# Fitting a minibinder to the helical face of MIX23

An isoleucine stands out on a helix of Protein MIX23, from Neoptera, offering a hydrophobic foothold on a surface crowded with charged side chains. An 88-residue helical minibinder is modelled against this site. The structures are computed rather than measured, so read every effect on binding as a prediction.

Target sequence: MAAVDSTECLDFLQFQDILKKMRELDDKIIYTLNVTLPTESFKSQNDSSTACKELYGQLQQSFDKREKAIQKCINFSRNKVIDLKKLKESNGENMDVIKALRKEQSKTNIFEEVVKDKTSKVLYERCRMHYVPPNFNI

Starting binder: SMTEAEVEDDLEEVIEMLNMLADQPDYVGATRRMIKKYRREIRNNPILSEEAKAKFNALLEEVIAKVAKHLSPEEFEEFLRDVYADDQ

Co-folded model of the target and the binder:
């Protein structure tokens, strides 16, 4: 659970690398799914249902952390633009850089929703005979 | 604060991306969540004129209409219920 600080928000390549690392948790969740269901060691349906429920919970937590990190950086960039305007000494190039960054952060937010749908479908396809969250809606 | 033109430029880019998502039946969930988010952001934006808000809401309605082709009437009713849930 790594928080994104304001310095990391301002460096788009560093921000993307942080998100990429956070998405590795999704890969580990899917790997765990692939090595435990349906072909292996669980000896009862209750064990499979419990494992699926836990994996859904872990995946949701992973999604929430990334969503919060992206929204934090969008909010930071919006506030930075406002602050630069208030100083009257705003550099137009600095302003344009921050505005472009905010646009890229918004695109990243949309891309994240696509990643969530793809990963959620993989988990659903493997867990549907064992556990489906009550409000699952894709 | 940002100018109205700058906010409109951002929203136009978002709408373009949402139109691309709406063409894909596999991304209905992502499209729904983002439409809901941007409807809220448009409604609450103090910079946009009422004319601009109406423009972008109409563009989002066109995105919604694209999603309808991937859904049964019952699924689409549920989709609309969720998208408009924050309007109270």
């Amino acid at each position: 659970m790594a928080a994104v600080d304001s310095t990391e928000c301002l460096d788009f390549l560093q921000f993307q690398d942080i998100l990429k690392k956070m998405r590795e948790l999704d890969d580990k969740i899917i790997y765990t799914l692939n090595v435990t269901l349906p072909t292996e060691s669980f000896k009862s349906q209750n064990d499979s249902s419990t494992a699926c429920k836990e994996l859904y919970g872990q995946l949701q937590q992973s999604f929430d952390k990334r969503e919060k990190a992206i929204q934090k950086c969008i909010n930071f960039s919006r506030n930075k633009v406002i602050d630069l305007k208030k100083l009257k000494e705003s550099n137009g190039e600095n302003m344009d850089v921050i505005k472009a960054l905010r646009k890229e952060q918004s695109k990243t937010n949309i891309f994240e929703e696509v990643v969530k749908d793809k990963t959620s479908k993989v988990l659903y396809e493997r867990c549907r005979m064992h556990y489906v969250p009550p409000n699952f809606n894709i | 604060s940002m100018t109205e033109a700058e906010v409109e430029d951002d929203l136009e880019e978002v709408i373009e991306m949402l139109n691309m998502l709406a063409d894909q039946p596999d991304y209905v969930g992502a499209t729904r969540r983002m439409i809901k988010k941007y409807r809220r952001e448009i409604r609450n934006n103090p910079i946009l004129s009422e004319e601009a808000k109406a423009k972008f809401n109409a563009l989002l309605e066109e995105v919604i209409a694209k999603v309808a082709k991937h859904l049964s009437p019952e699924e689409f009713e549920e989709f609309l219920r969720d998208v408009y849930a924050d309007d109270q």

That isoleucine is target I110, covered at the start by binder V14, M17 and M34. Beside it, target V114 meets binder L21, Y27 and A30. On the binder's first helix, E6, D10 and E13 pair with target K85, R102 and K107, respectively. On its second, R33 forms salt bridges with target E113 and D117.

Each step mutates the parent, meaning the best design so far.

## 1. G29→E

Q: Would you keep G29→E or drop it?

A: Drop it; predicted binding suffers. G29, early in binder helix 2, only grazes target D117, and the glutamate variant cannot be placed reliably. Adding a side chain and a negative charge next to that aspartate plausibly causes crowding or repulsion.

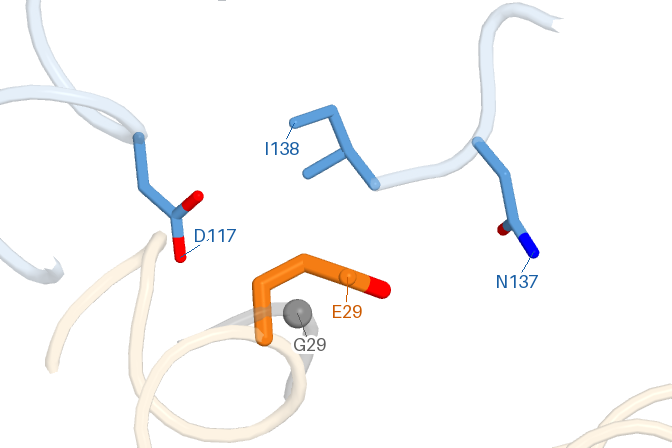
G29→E, laid onto the parent's pose near target D117, N137 and I138, with the old side chain gray, the new one orange and target residues blue. Only one of the repeated predictions is pictured each time, with dashes for its possible hydrogen bonds; only those that persist from model to model count as bonds in the text.

## 2. E77→A

Q: How does E77→A fare against the parent?

A: About equally, by prediction, so the parent stays. Neither side chain at this position in binder helix 4 holds a lasting contact with the target. Elsewhere, binder R32 gains a hydrogen bond to the backbone of target I138, without evident benefit.

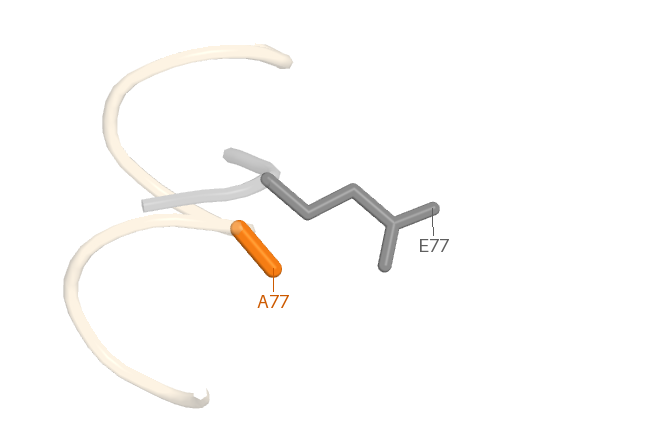
E77→A, with no target residue close enough to draw.

## 3. M17→W

Q: Can M17→W out-bind the parent?

A: No, it ties in the model and is set aside. On binder helix 1, methionine lies against target K107 and I110, while tryptophan keeps only I110. A larger hydrophobic group appears acceptable as long as it still covers the isoleucine.

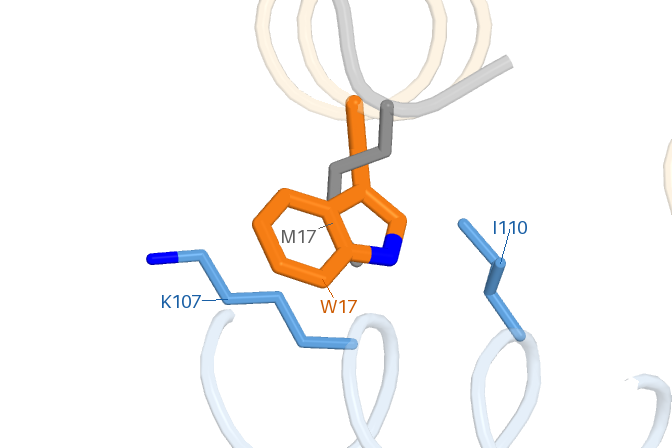
M17→W beside target K107 and I110.

## 4. S1→W

Q: Does S1→W favour binding or disfavour it?

A: Neither, the prediction suggests, and S1 stays. The serine at the binder's N-terminus has no stable partner, and tryptophan merely brushes target I82. So light a touch from a chain end probably buries too little surface to matter.

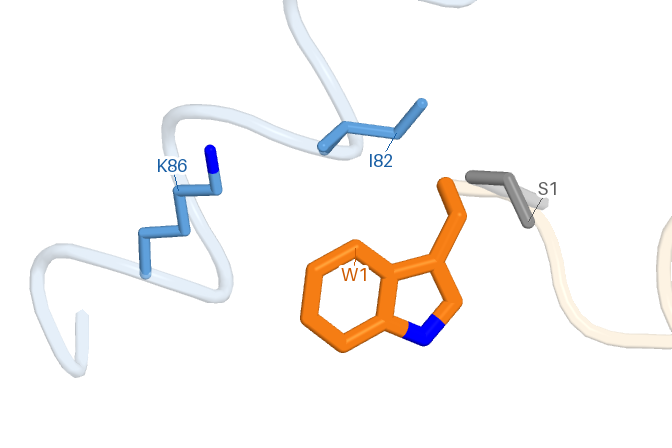
S1→W near target I82 and K86, with the parent laid onto the new pose.

## 5. Y27→I/R33→D

Q: True or false: Y27→I/R33→D would boost affinity.

A: False; predicted affinity falls sharply, and the pair is dropped. In the parent, loop residue Y27 rests on target V114 and K118, while R33 on helix 2 bridges to target E113 and D117. The variant has no dependable pose. Facing those acids with an aspartate is a likely cause, but this step cannot separate the two mutations.

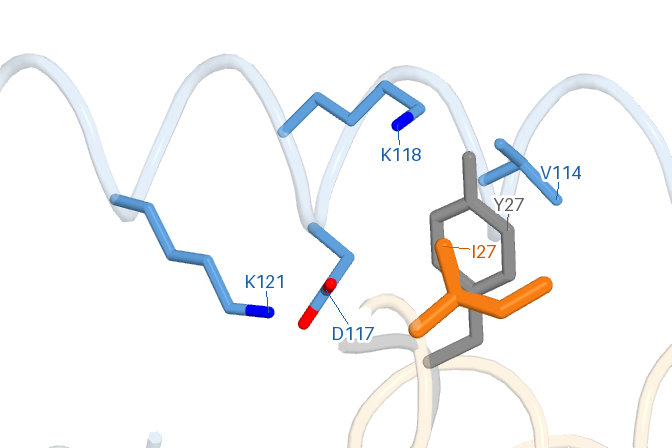
Y27→I with target V114, D117, K118 and K121.

## 6. K37→H

Q: How would you characterise the outcome of K37→H?

A: Impaired binding in the model, so K37 stays. This lysine on binder helix 2 hydrogen-bonds to target Q71. Histidine is shorter and mostly uncharged, and may lack the reach, though the variant's placement is too uncertain to confirm that.

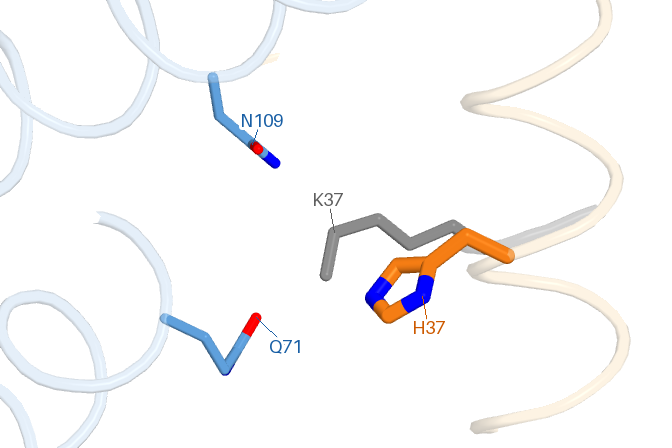
K37→H near target Q71 and N109.

## 7. A68→G

Q: Would you keep A68→G or drop it?

A: Either way; predicted binding doesn't shift, and the parent is retained. Neither residue engages the target from this spot in binder helix 3. Glycine generally makes helices less stable, but no cost to binding shows in the model.

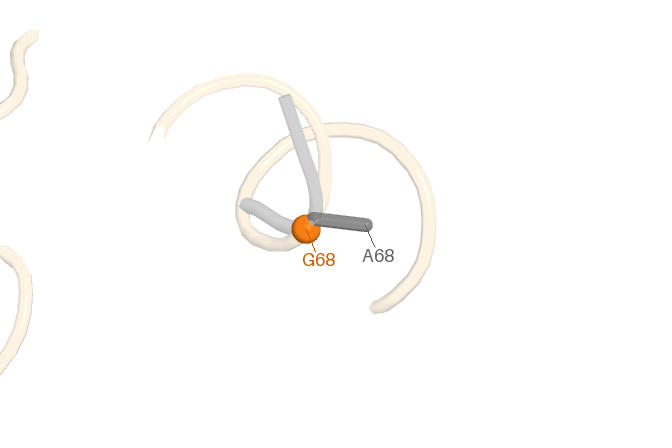
A68→G, with the parent laid onto the new pose and no target residue near enough to show.

## 8. D10→Y

Q: Briefly, how does D10→Y compare with the parent?

A: It fares worse in the prediction and is discarded. D10 on binder helix 1 forms a salt bridge with target R102, and the tyrosine variant finds no convincing pose. A bulky, neutral ring presumably cannot replace a compact acid on this basic stretch.

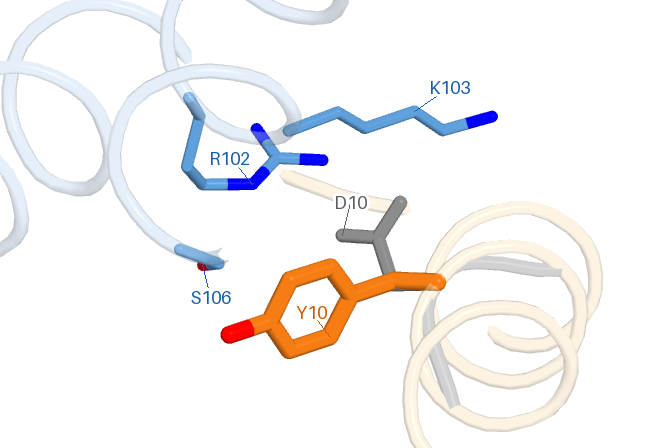
D10→Y, laid onto the parent's pose, with target R102, K103 and S106.

## 9. Y27→D

Q: Can Y27→D out-bind the parent?

A: No, the computed result is a tie, and Y27 stays. The binder's tyrosine leans on target V114 and K118, which aspartate hardly reaches. The ring's packing therefore seems dispensable, or perhaps attraction to nearby target lysines offsets its loss.

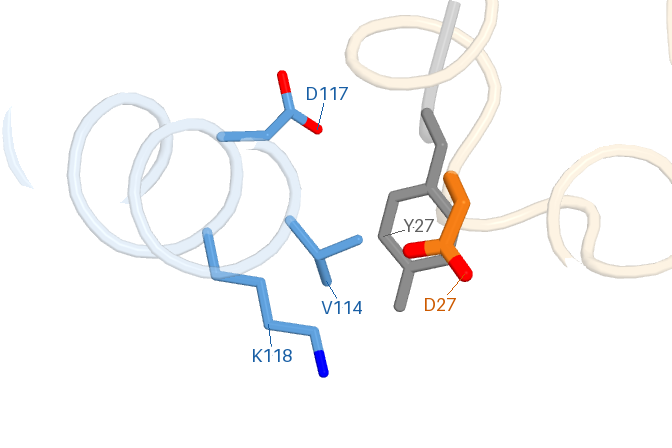
Y27→D with target V114, D117 and K118.

## 10. D9→I/A30→L

Q: Does D9→I/A30→L favour binding or disfavour it?

A: Neither, according to the model, so the pair is not kept. On binder helix 1, D9 has no regular partner, whereas isoleucine settles against target R78 and I82. On helix 2, leucine retains A30's contact with target E113 and V114 but lacks its backbone hydrogen bond to target D117.

The pose also shifts. Binder E6 gives up its salt bridge with target K85 to lie against target R78, and binder E16 pairs with target K103. The gains and losses may simply cancel.

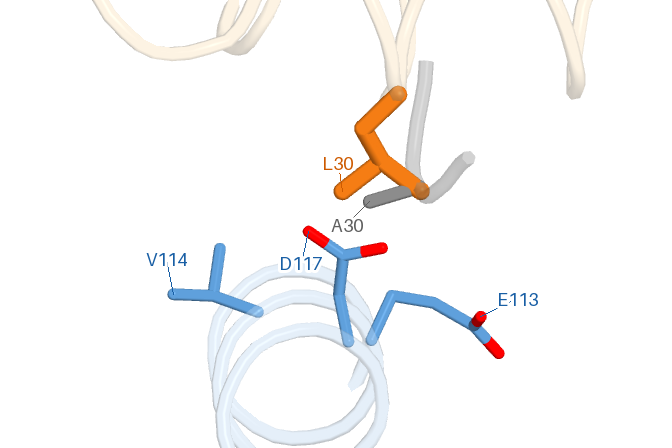
A30→L beside target E113, V114 and D117.

## 11. E6→D/D9→E

Q: True or false: E6→D/D9→E would boost affinity.

A: True, predicted affinity goes up, and this becomes the parent. On binder helix 1, the shorter D6 preserves the salt bridge with target K85. The longer E9 just reaches target K99, where D9 has no consistent contact. Net charge is unchanged, so better placement of the acids may be responsible, though neither mutation can be credited alone.

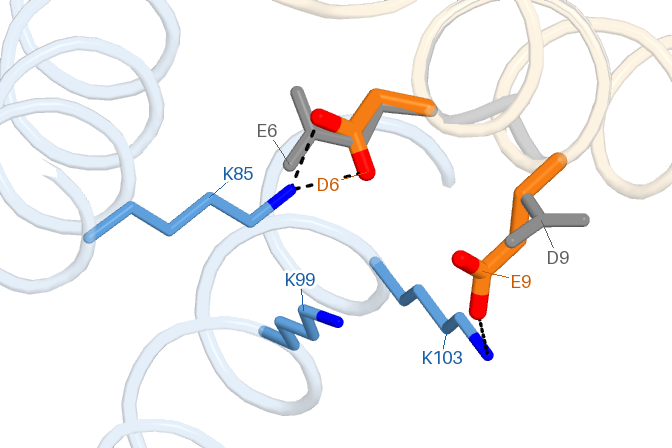
E6→D/D9→E with target K85, K99 and K103, the earlier binder laid onto the new pose.

## 12. R32→V

Q: How would you characterise the effect of R32→V?

A: Weaker predicted binding, so R32 stays. In this parent the helix 2 arginine only skims target N137, and valine makes no lasting contact. Binder R33 also ceases to sit near the like charge of target K116. These small changes hardly explain the decline; valine's branched side chain may be a poor fit for the helix.

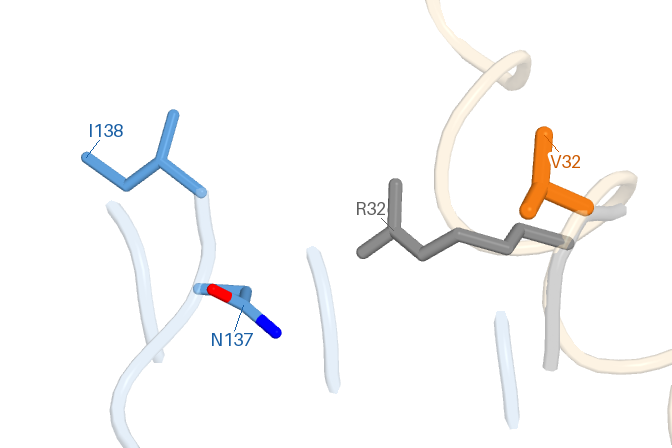
R32→V near target N137 and I138.

## 13. M20→N

Q: Would you keep M20→N or drop it?

A: Keep it; modelled binding improves, making this the new parent. Neither methionine nor asparagine touches the target consistently from this position on binder helix 1. The contacts do not explain the gain, which may be indirect.

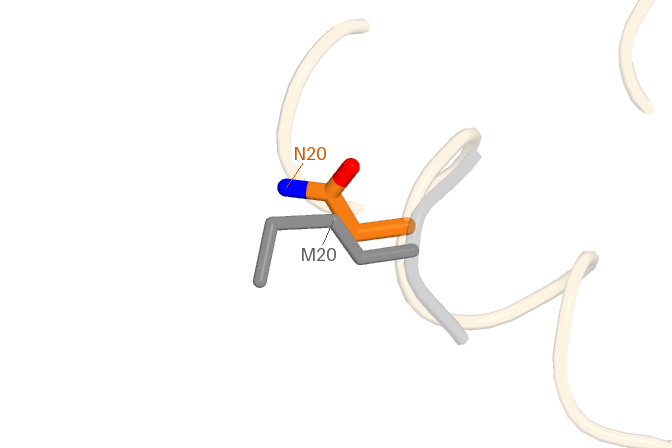
M20→N, with no target residue within drawing range.

## 14. E13→I

Q: In short, how does E13→I fare against the parent?

A: Worse, by prediction, and E13 is retained. On binder helix 1, this glutamate now forms a salt bridge with target R102, whereas isoleucine lies against target K103 and K107. Binder E9, V14 and L21 gain packing with target K103, I110 and V114, respectively. However, binder D10 stops packing against target R102, and binder K37 loses its hydrogen bond to target Q71. The added packing apparently cannot repay the loss of an acid among these basic residues.

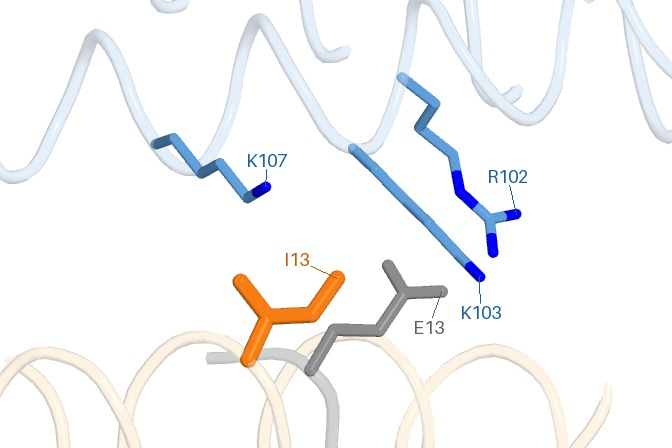
E13→I with target R102, K103 and K107.

## 15. R32→A

Q: Can R32→A out-bind the parent?

A: No, it is predicted to tie, and the parent stands. Alanine gives up the helix 2 arginine's faint contact with target N137 and I138. Binder E9 gains a salt bridge with target K85, while binder M2 and D10 lose packing against target R78 and R102, and binder K37 lets go of target Q71.

The arginine thus looks unnecessary. Although the parents differ, this suggests that the trouble in step 12 is valine itself, since alanine suits helices much better.

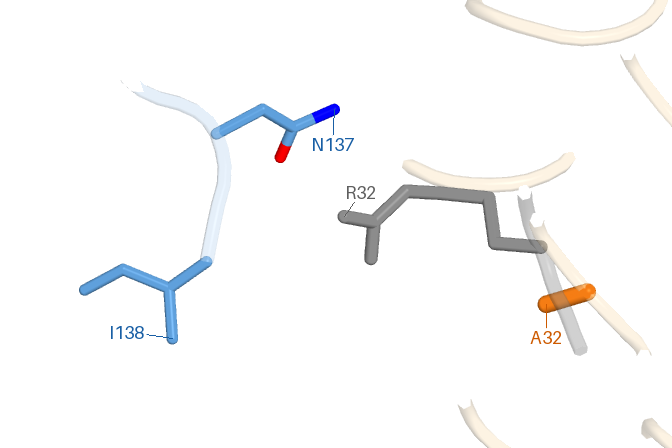
R32→A near target N137 and I138.

## 16. V14→A

Q: Does V14→A favour binding or disfavour it?

A: Neither, it seems from the model, so V14 stays. On helix 1 of this parent, valine only grazes target I110, and alanine does the same, so there is probably little to lose. Elsewhere, binder L21 gains contact with target V114, and binder K37 trades its hydrogen bond to target Q71 for salt bridges with target E67 and E113.

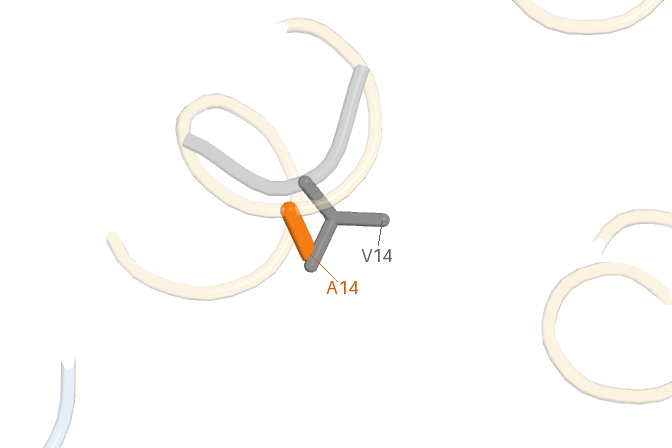
V14→A, with no target residue close enough to appear.

## 17. M17→Q

Q: True or false: M17→Q would boost affinity.

A: False; computed affinity goes down, and M17 stays. From binder helix 1, methionine now spans target K103, S106, K107 and I110. Glutamine still lies against target S106 and K107, and hydrogen-bonds to S106 and the K103 backbone, but it leaves I110.

Binder E16 gains a salt bridge with target K103, and binder R32 and D82 gain hydrogen bonds to the target's tail, while binder K37 loses its bond to target Q71. Since tryptophan keeps I110 and ties in step 3, hydrophobic cover there seems worth more than these polar additions.

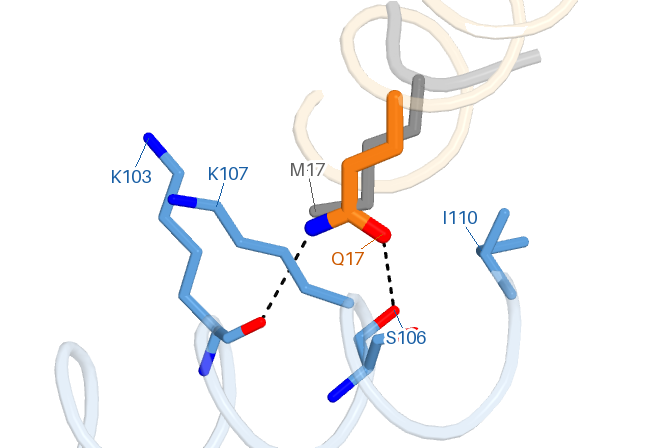
M17→Q with target K103, S106, K107 and I110.

## 18. V28→P

Q: How would you characterise the outcome of V28→P?

A: Greatly improved binding in the prediction, and the variant becomes the parent. Neither valine nor proline holds a contact with the target, but binder D6 now packs against target K85 and binder E41 gains a salt bridge with target R78. Position 28 begins binder helix 2, a place where proline's rigid ring is often welcome. It may steady the helix start and so help position the residues that do meet the target.

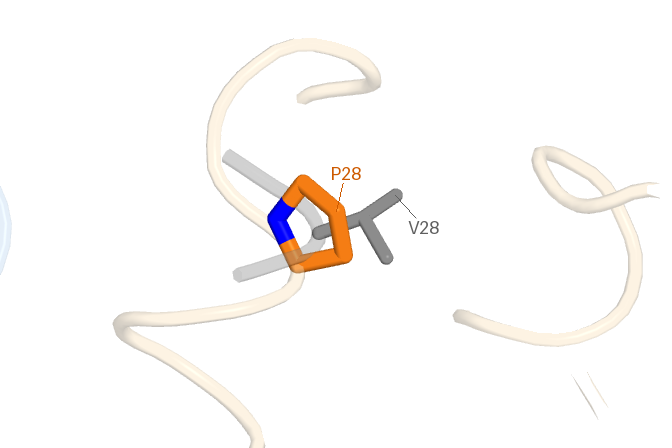
V28→P, with no target residue near enough to draw.

## 19. R33→D

Q: Would you keep R33→D or drop it?

A: Drop it; predicted binding suffers. The arginine on binder helix 2 forms salt bridges with target E113 and D117 and hydrogen-bonds to the E113 backbone, despite lying near target K116. Aspartate still touches E113, but sets one negative charge beside another. Binder A30 also loses its backbone hydrogen bond to target D117, and binder D6 and E13 lose packing against target K85 and K103. Charge reversal is the likely cause, and probably contributes in step 5 too.

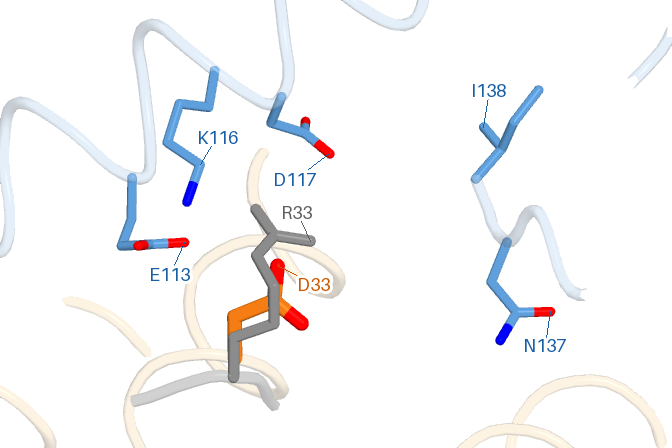
R33→D with target E113, K116, D117, N137 and I138.

## The resulting design

The best design comes from step 18 and carries E6→D/D9→E/M20→N/V28→P. It is predicted to bind far better than the start, and its interface is modelled with confidence.

Final binder: SMTEADVEEDLEEVIEMLNNLADQPDYPGATRRMIKKYRREIRNNPILSEEAKAKFNALLEEVIAKVAKHLSPEEFEEFLRDVYADDQ

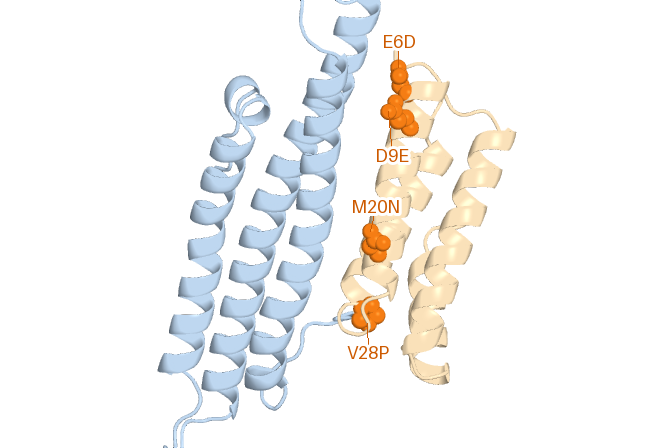
The whole final complex, with the target pale blue, the binder pale orange and side chains that differ from the start as orange spheres.

## What this target wants

The predictions favour a hydrophobic centre bordered by matched charges. Binder M17, L18, L21 and M34 cover target I110. Of these, only position 17 is tested, and it does best with a hydrophobic side chain, either methionine or tryptophan.

Acids suit the target's basic flank: binder D6 pairs with target K85, E9 with K99, D10 with R78 and R102, and E41 with R78, while E13 rests against K103. Opposite target E113 and D117, the model prefers arginine at binder position 33, and near target Q71 it prefers lysine to histidine at position 37. Away from direct contact, it favours binder N20 and especially P28.

The predictions argue against acids at binder positions 29 and 33, hydrophobic replacements for D10 or E13, glutamine at 17 and valine at 32. Extra contacts alone bring no expected advantage, particularly when they cost a well-placed salt bridge or the cover over target I110.